The target was CcmA, a cytoskeletal protein of the bactofilin family. The site was a stretch of β-strands and connecting loops near its N-terminus.

Target sequence: MKPAEGSTVIGKSVVVRGDISGQEDLYLDCDIEGTITLSENRLTIGPDARIVADVTVRDLVVFGKLTGNVHASGRVDLRQSATLTGDIVAGRLSIEESAMLKGRVELKSGLGQSASQTASSPAAETPETLVLQPKA

Starting sequence of the 65-residue minibinder: DHNGMPNLIVRLYFERELKDGSILEGAATLIFYKPSKVRSKELREGIEAAKEAFEKRVEEADKQQ

The two are predicted to dock like this:
């Protein structure tokens, strides 16, 4: 248990917010509030990091704490002791048994369902998966 | 990519309410041009340095009031 190093300086009157963007995989082991954008890369949040941010990445791996919304075009992995609070939109989600997730999860396979329907999907471009017939 | 584009840009924004109720704001930008195997440490140190510089500005501003 870390001593509350903020026990004397928490909120020492400075509010810090940060916006990170880039084109490399990034491992964070510090506290950030703001936004993080690594659209083509992987973000790893280390066990000592506490992030309060909207995150847009290809892949996300969380060991520490993340609060905010996540959009990952690939996968989100919540590892041992990770805590994520917020909404996740991702292609895949993996959660280890000691991790905690609070929020909504939407898993997307890359087909746009976010448009509120103008009912105009004539269905060409079907996924390669063949049509399945329902069975009772 | 090429031609020297930065690999990582971090924009930091600071604010602090001074003794007289006014708000002091500051900003810093950290720019990294090449991949680094220890980027998290570099980032953490950069953030802390920028925060420390802003805190000195706060202390000076409070003394002027």
């Amino acid at each position: 248990m870390k001593p509350a190093e903020g026990s004397t300086v928490i909120g020492k009157s400075v509010v810090v917010r940060g916006d990170i963007s880039g084109q490399e995989d990034l491992y964070l082991d510090c506290d950030i509030e703001g936004t993080i954008t690594l659209s083509e890369n992987r973000l790893t949040i280390g066990p000592d990091a506490r992030i309060v941010a909207d995150v847009t990445v290809r892949d996300l791996v969380v060991f520490g704490k993340l609060t905010g919304n996540v959009h990952a075009s690939g996968r989100v992995d919540l590892r041992q002791s990770a805590t994520l609070t917020g909404d996740i939109v991702a292609g895949r989600l993996s959660i280890e048994e000691s991790a905690m997730l609070k929020g909504r999860v939407e898993l997307k396979s890359g087909l746009g369902q976010s448009a509120s329907q103008t009912a105009s999907s004539p269905a060409a471009e079907t996924p390669e998966t063949l049509v399945l017939q329902p069975k009772a | 990519d090429h031609n020297g584009m930065p690999n990582l840009i971090v924009r930091l924004y600071f604010e602090r309410e001074l003794k007289d109720g006014s708000i002091l704001e500051g900003a810093a930008t950290l720019i990294f041009y090449k991949p680094s195997k220890v980027r998290s440490k570099e980032l953490r140190e950069g953030i802390e340095a920028a925060k420390e510089a802003f805190e000195k500005r706060v202390e000076e501003a409070d003394k002027q009031q």

In the starting model, the binder's first strand paired with the target backbone from Val15 to Gln23, while a binder loop and helix added side-chain contacts. All structures and effects described here were computed, and none was confirmed by experiment.

## Design 1

Should Val10→Ala + Tyr13→Leu + Arg39→Met be adopted, the prediction was that the target would be held more weakly than by the starting baseline. Binder Val10 had rested against target Ile20, Tyr13 against Arg17, and Arg39 had formed a salt bridge with Glu24. The variant could not be placed reliably, and no single mutation could be blamed.

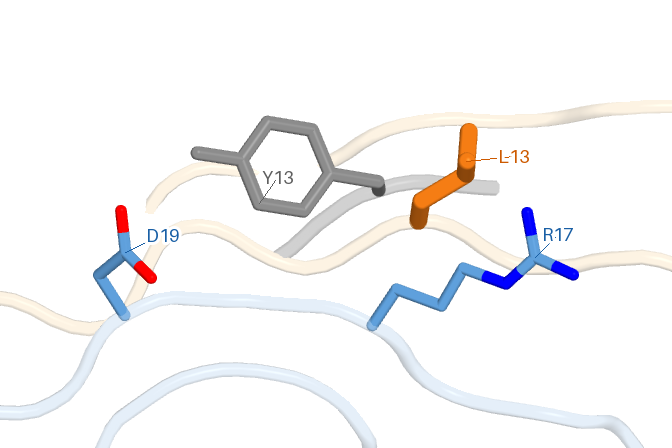
Tyr13→Leu near target Arg17 and Asp19, with the old side chain gray, the new one orange and target residues blue. Here and below, any dashes link polar atoms that lie close in one sampled model; some don't hold up in repeat predictions, and the text doesn't count them.

## Design 2

The Tyr13→Trp + Arg16→Lys + Arg39→Trp variant's affinity was estimated to be lower than the baseline's. Binder Arg16 had hydrogen-bonded to the backbone of target Ser13. Shortening it, enlarging Tyr13 or removing the charge facing target Glu24 may have contributed, but the new binding geometry was uncertain.

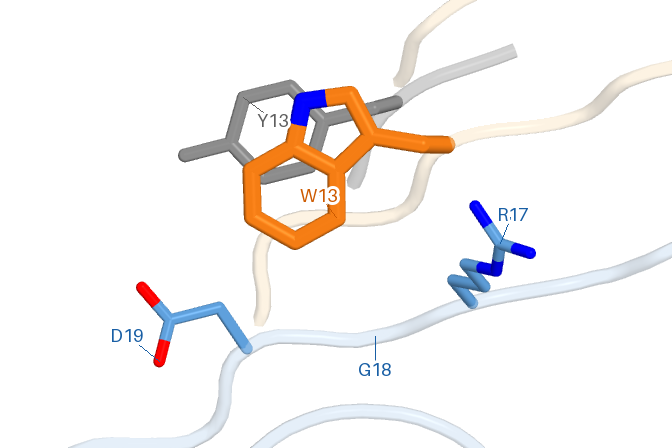
Tyr13→Trp beside target Arg17, Gly18 and Asp19.

## Design 3

The Ile9→Ser + Glu15→Ile + Arg39→His variant's predicted grip was looser than before. Binder Ile9 and Glu15 had made backbone hydrogen bonds with target Ser21 and Val15. No dependable arrangement emerged, although a mostly neutral histidine would probably be a poorer partner than arginine for target Glu24.

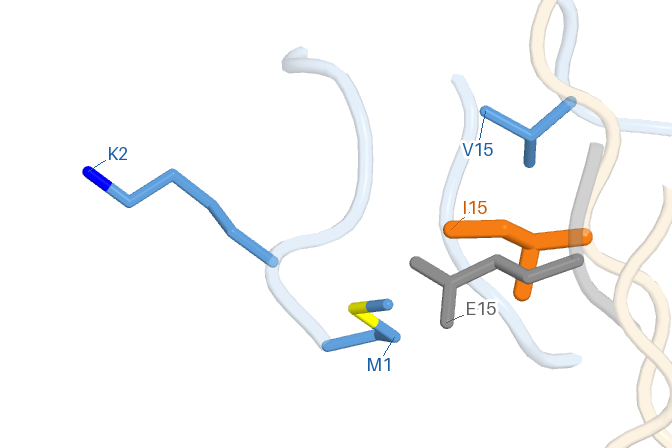
Glu15→Ile with target Met1, Lys2 and Val15.

## Design 4

Under Lys51→Leu, the computed affinity moved downward. Lys51, on the binder helix, had lain against target Val16. Leucine might seem suited to that nonpolar neighbor, but the variant's placement was uncertain and the contacts did not explain the loss.

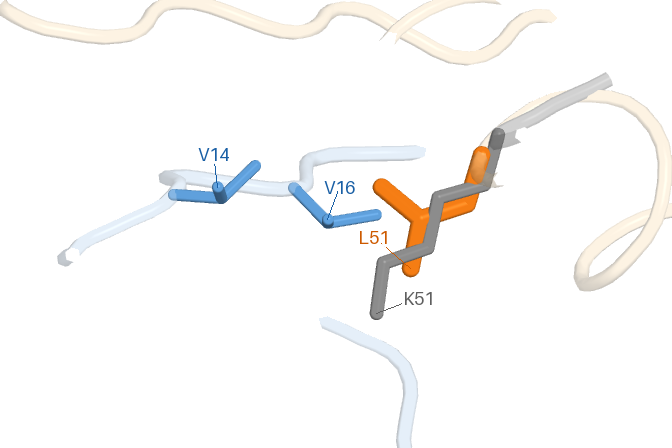
Lys51→Leu near target Val14 and Val16.

## Design 5

With Val10→Phe + Pro35→Lys + Arg39→Lys, the target was expected to be held more weakly. Binder Pro35 had only grazed target Glu24. Phenylalanine may have crowded target Ile20, and Lys39 kept arginine's charge without its reach, but no reliable complex was available to check either idea.

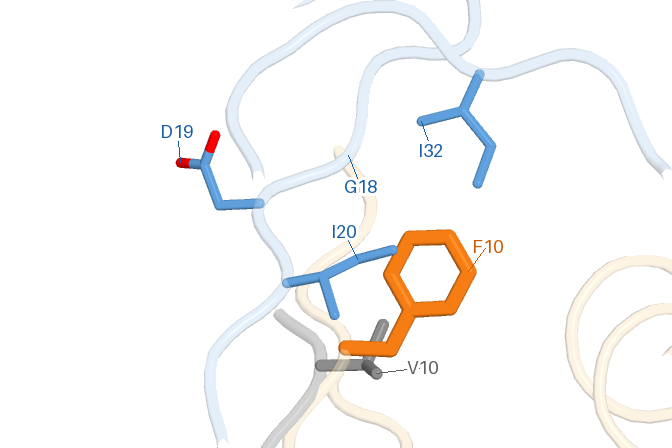
Val10→Phe among target Gly18, Asp19, Ile20 and Ile32.

## Design 6

The Glu15→Pro variant's affinity was estimated to be below that of the baseline, still the starting sequence. Binder Glu15 had paired with the backbone of target Val15. Proline lacks an amide hydrogen and probably disturbed the strand, though its contacts could not be established.

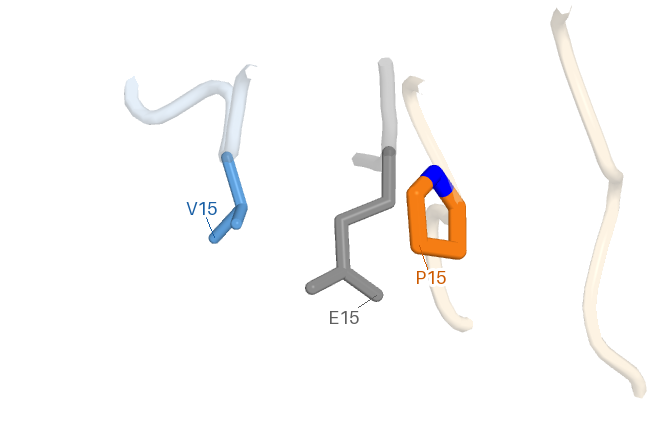
Glu15→Pro opposite target Val15.

## Design 7

The Val38→Asp variant's modelled grip was tighter than before, and it became the baseline. In the binder loop, Val38 had made no lasting contact, whereas Asp38 lay against target Val9.

The binder also shifted. Its Met5 and Pro6 gained backbone hydrogen bonds to target Gln23, and Tyr13 met Gly18, while binder Asn7, Leu8 and Phe14 lost their packing against target Glu24, Ile20 and Val16, respectively. The benefit may have come from this repositioning, since aspartate has no particular attraction to valine.

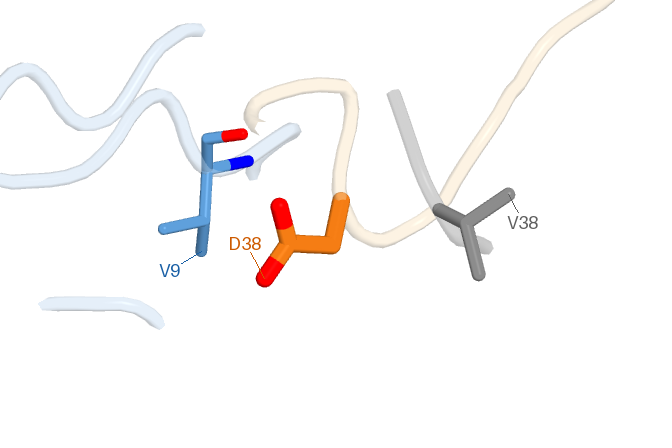
Val38→Asp near target Val9, with the old binder laid onto the new pose.

## Design 8

Under Pro6→Glu + Arg39→Tyr + Leu43→Phe, predicted affinity moved sharply downward. Binder Pro6 had bonded to target Gln23, Arg39 had engaged Thr8, Val9 and Glu24, and Leu43 had covered Ile10 and Val14. Loss of the salt bridge or crowding of the nonpolar patch were plausible causes, but the variant had no well-defined placement.

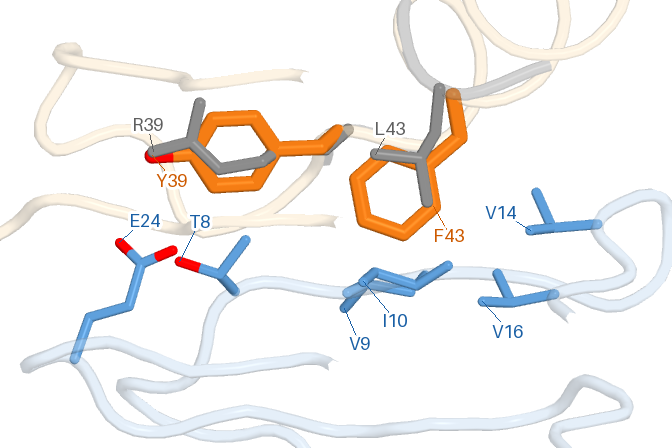
Leu43→Phe and Arg39→Tyr, laid onto the earlier pose, with target Thr8, Val9, Ile10, Val14, Val16 and Glu24.

## Design 9

With Leu12→Ser, the target was predicted to be held far more tightly, and the mutation was carried forward. Leu12, in the binder's pairing strand, had only brushed target Val16, Arg17 and Gly18, and Ser12 brushed the last two. These marginal contacts did not explain so large a gain, although a smaller side chain might have let the strand settle more easily.

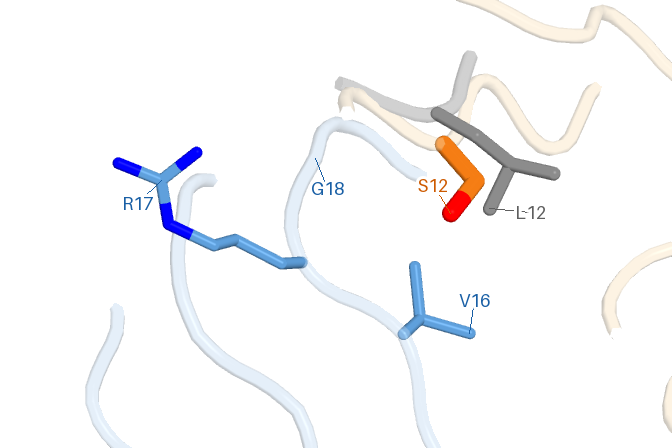
Leu12→Ser beside target Val16, Arg17 and Gly18.

## Design 10

The Pro6→Asn variant's affinity was estimated to be lower than the new baseline's. Binder Pro6 had made a backbone hydrogen bond to target Gln23, which Asn6 scarcely reached. Proline's rigid ring may have held the loop in position for that bond.

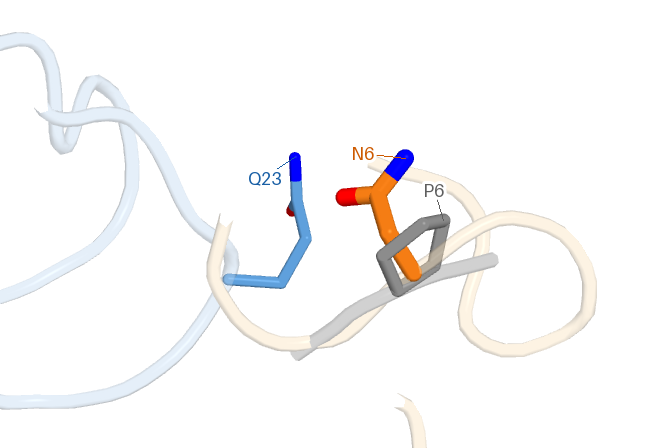
Pro6→Asn next to target Gln23.

## Design 11

The Glu42→Asp + Leu43→Ile + Asp62→Leu variant's computed grip was tighter, and all three helix mutations entered the baseline. Binder Ile43 covered target Ile10 and Val14 as leucine had, while positions 42 and 62 made no persistent contact before or after. Isoleucine may have fitted that patch better, but its contribution was not isolated.

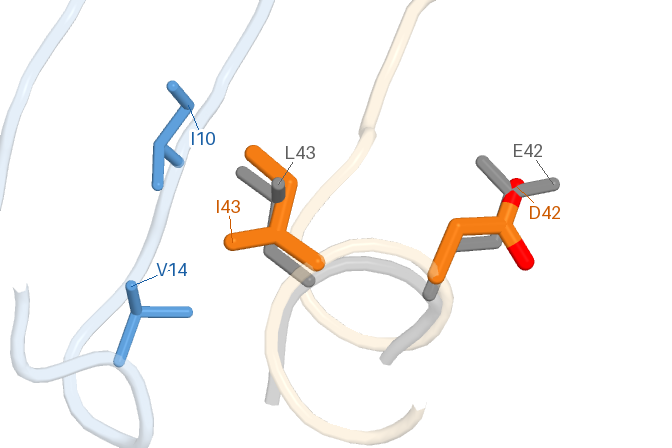
Leu43→Ile and Glu42→Asp with target Ile10 and Val14.

## Design 12

Under Asp38→Ser, modelled affinity declined. Binder Asp38 had rested on target Val9, whereas serine made only glancing contact. Both valine and serine thus fared worse than aspartate, suggesting that its shape or charge helped position the loop.

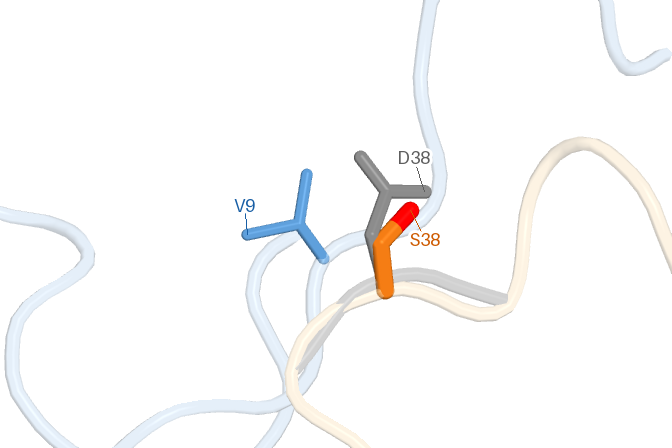
Asp38→Ser beside target Val9.

## Design 13

With Leu8→Tyr + Ser40→Gly + Ile43→Val, the target was expected to be held far more weakly. Binder Leu8 had contacted target Leu26, Ser40 had hydrogen-bonded to the Gly11 backbone, and Ile43 had covered Ile10 and Val14. The variant's position was unresolved; added bulk at 8, the lost hydroxyl at 40 and reduced packing at 43 were all possible causes.

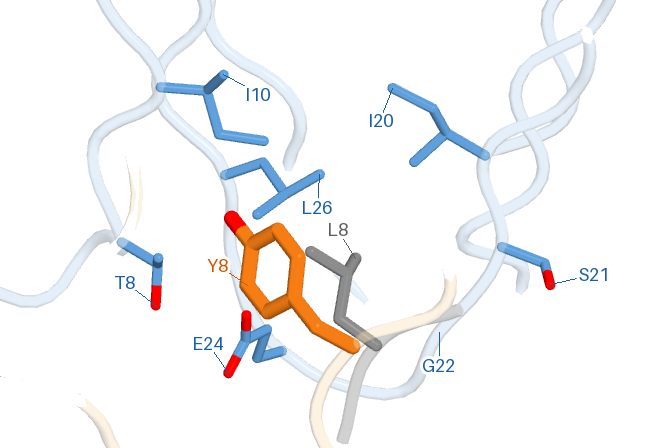
Leu8→Tyr, laid onto the earlier pose, among target residues including Ile10, Ile20, Glu24 and Leu26.

## Design 14

The Arg44→Tyr variant's affinity was estimated to be close to that of the baseline, which was retained. Binder Arg44 had both touched and hydrogen-bonded to target Ser13. Tyrosine kept only the packing, suggesting that the bond added little.

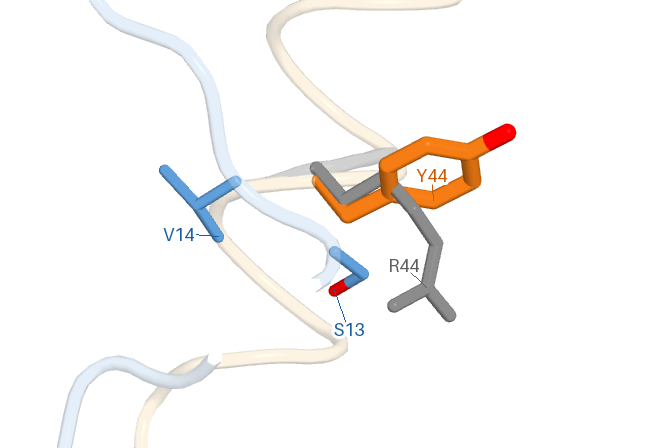
Arg44→Tyr near target Ser13 and Val14.

## Design 15

The Glu15→Arg variant's predicted grip was far looser than before. In the baseline, binder Glu15 had formed a salt bridge with target Arg17; Arg15 instead made a backbone hydrogen bond with target Val15.

The binder shifted, bringing its Tyr13 and Phe14 against target Arg17 and Val14. However, binder Val10 left target Val16, and Ser36 and Lys37 lost backbone hydrogen bonds to Thr8 and Val9. Replacing an attractive charge pair with like charges probably drove this rearrangement.

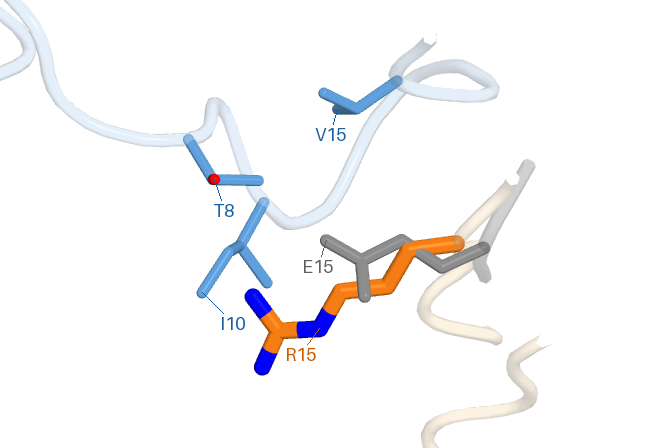
Glu15→Arg with target Thr8, Ile10 and Val15, the old binder laid onto the new pose.

## Design 16

Under Asn7→Leu, computed affinity hardly moved, and the baseline was kept. Both binder residues paired with target Gln23 through the backbone, which probably made the side chain unimportant.

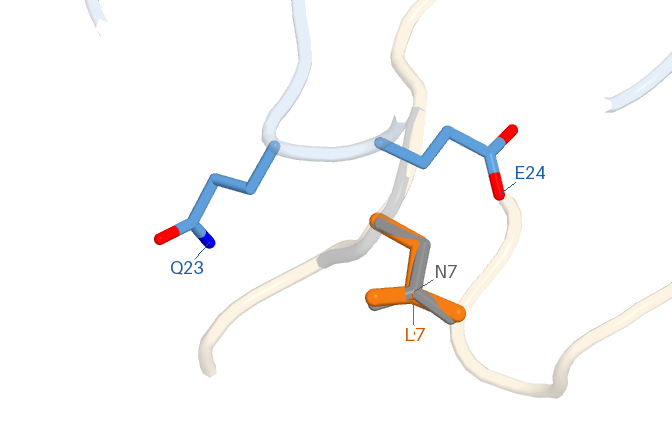
Asn7→Leu beside target Gln23 and Glu24.

## Final design and target preferences

Design 11 was the best overall and was predicted to bind far more tightly than the start. It carried Leu12→Ser + Val38→Asp + Glu42→Asp + Leu43→Ile + Asp62→Leu.

Final sequence: DHNGMPNLIVRSYFERELKDGSILEGAATLIFYKPSKDRSKDIREGIEAAKEAFEKRVEEALKQQ

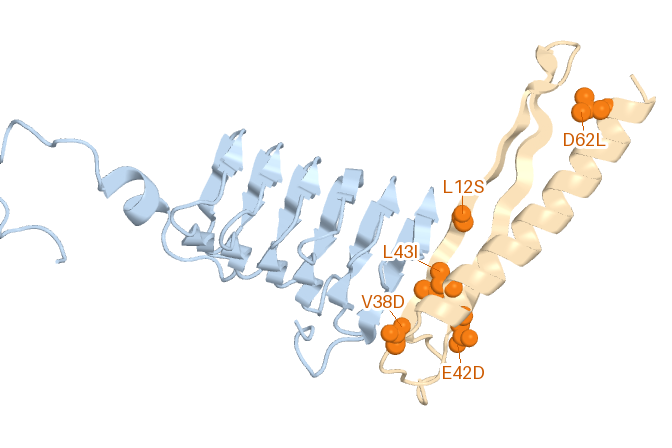
The final complex, with the target pale blue, the binder pale orange and side chains that differ from the start as orange spheres.

The predictions favored backbone pairing along two stretches: binder positions 7, 9, 11 and 13 with target Gln23, Ser21, Asp19 and Arg17, and binder positions 36, 37 and 39 with target Thr8 and Val9. Aliphatic side chains supplied nonpolar packing, with binder Leu8 on target Leu26, Val10 on Val16 and Ile20, and Ile43 on Ile10 and Val14.

Single mutations supported proline at binder position 6, a small serine at 12, aspartate at 38 and an acidic residue at 15 facing target Arg17. Combined mutations, less conclusively, favored keeping binder Arg39 opposite target Glu24 and Ser40 beside Gly11. Binder positions 7 and 44 tolerated the replacements tried. The predictions argued against proline or arginine at 15 and leucine at 51, and, more tentatively, against aromatic bulk at 8, 10, 39 and 43.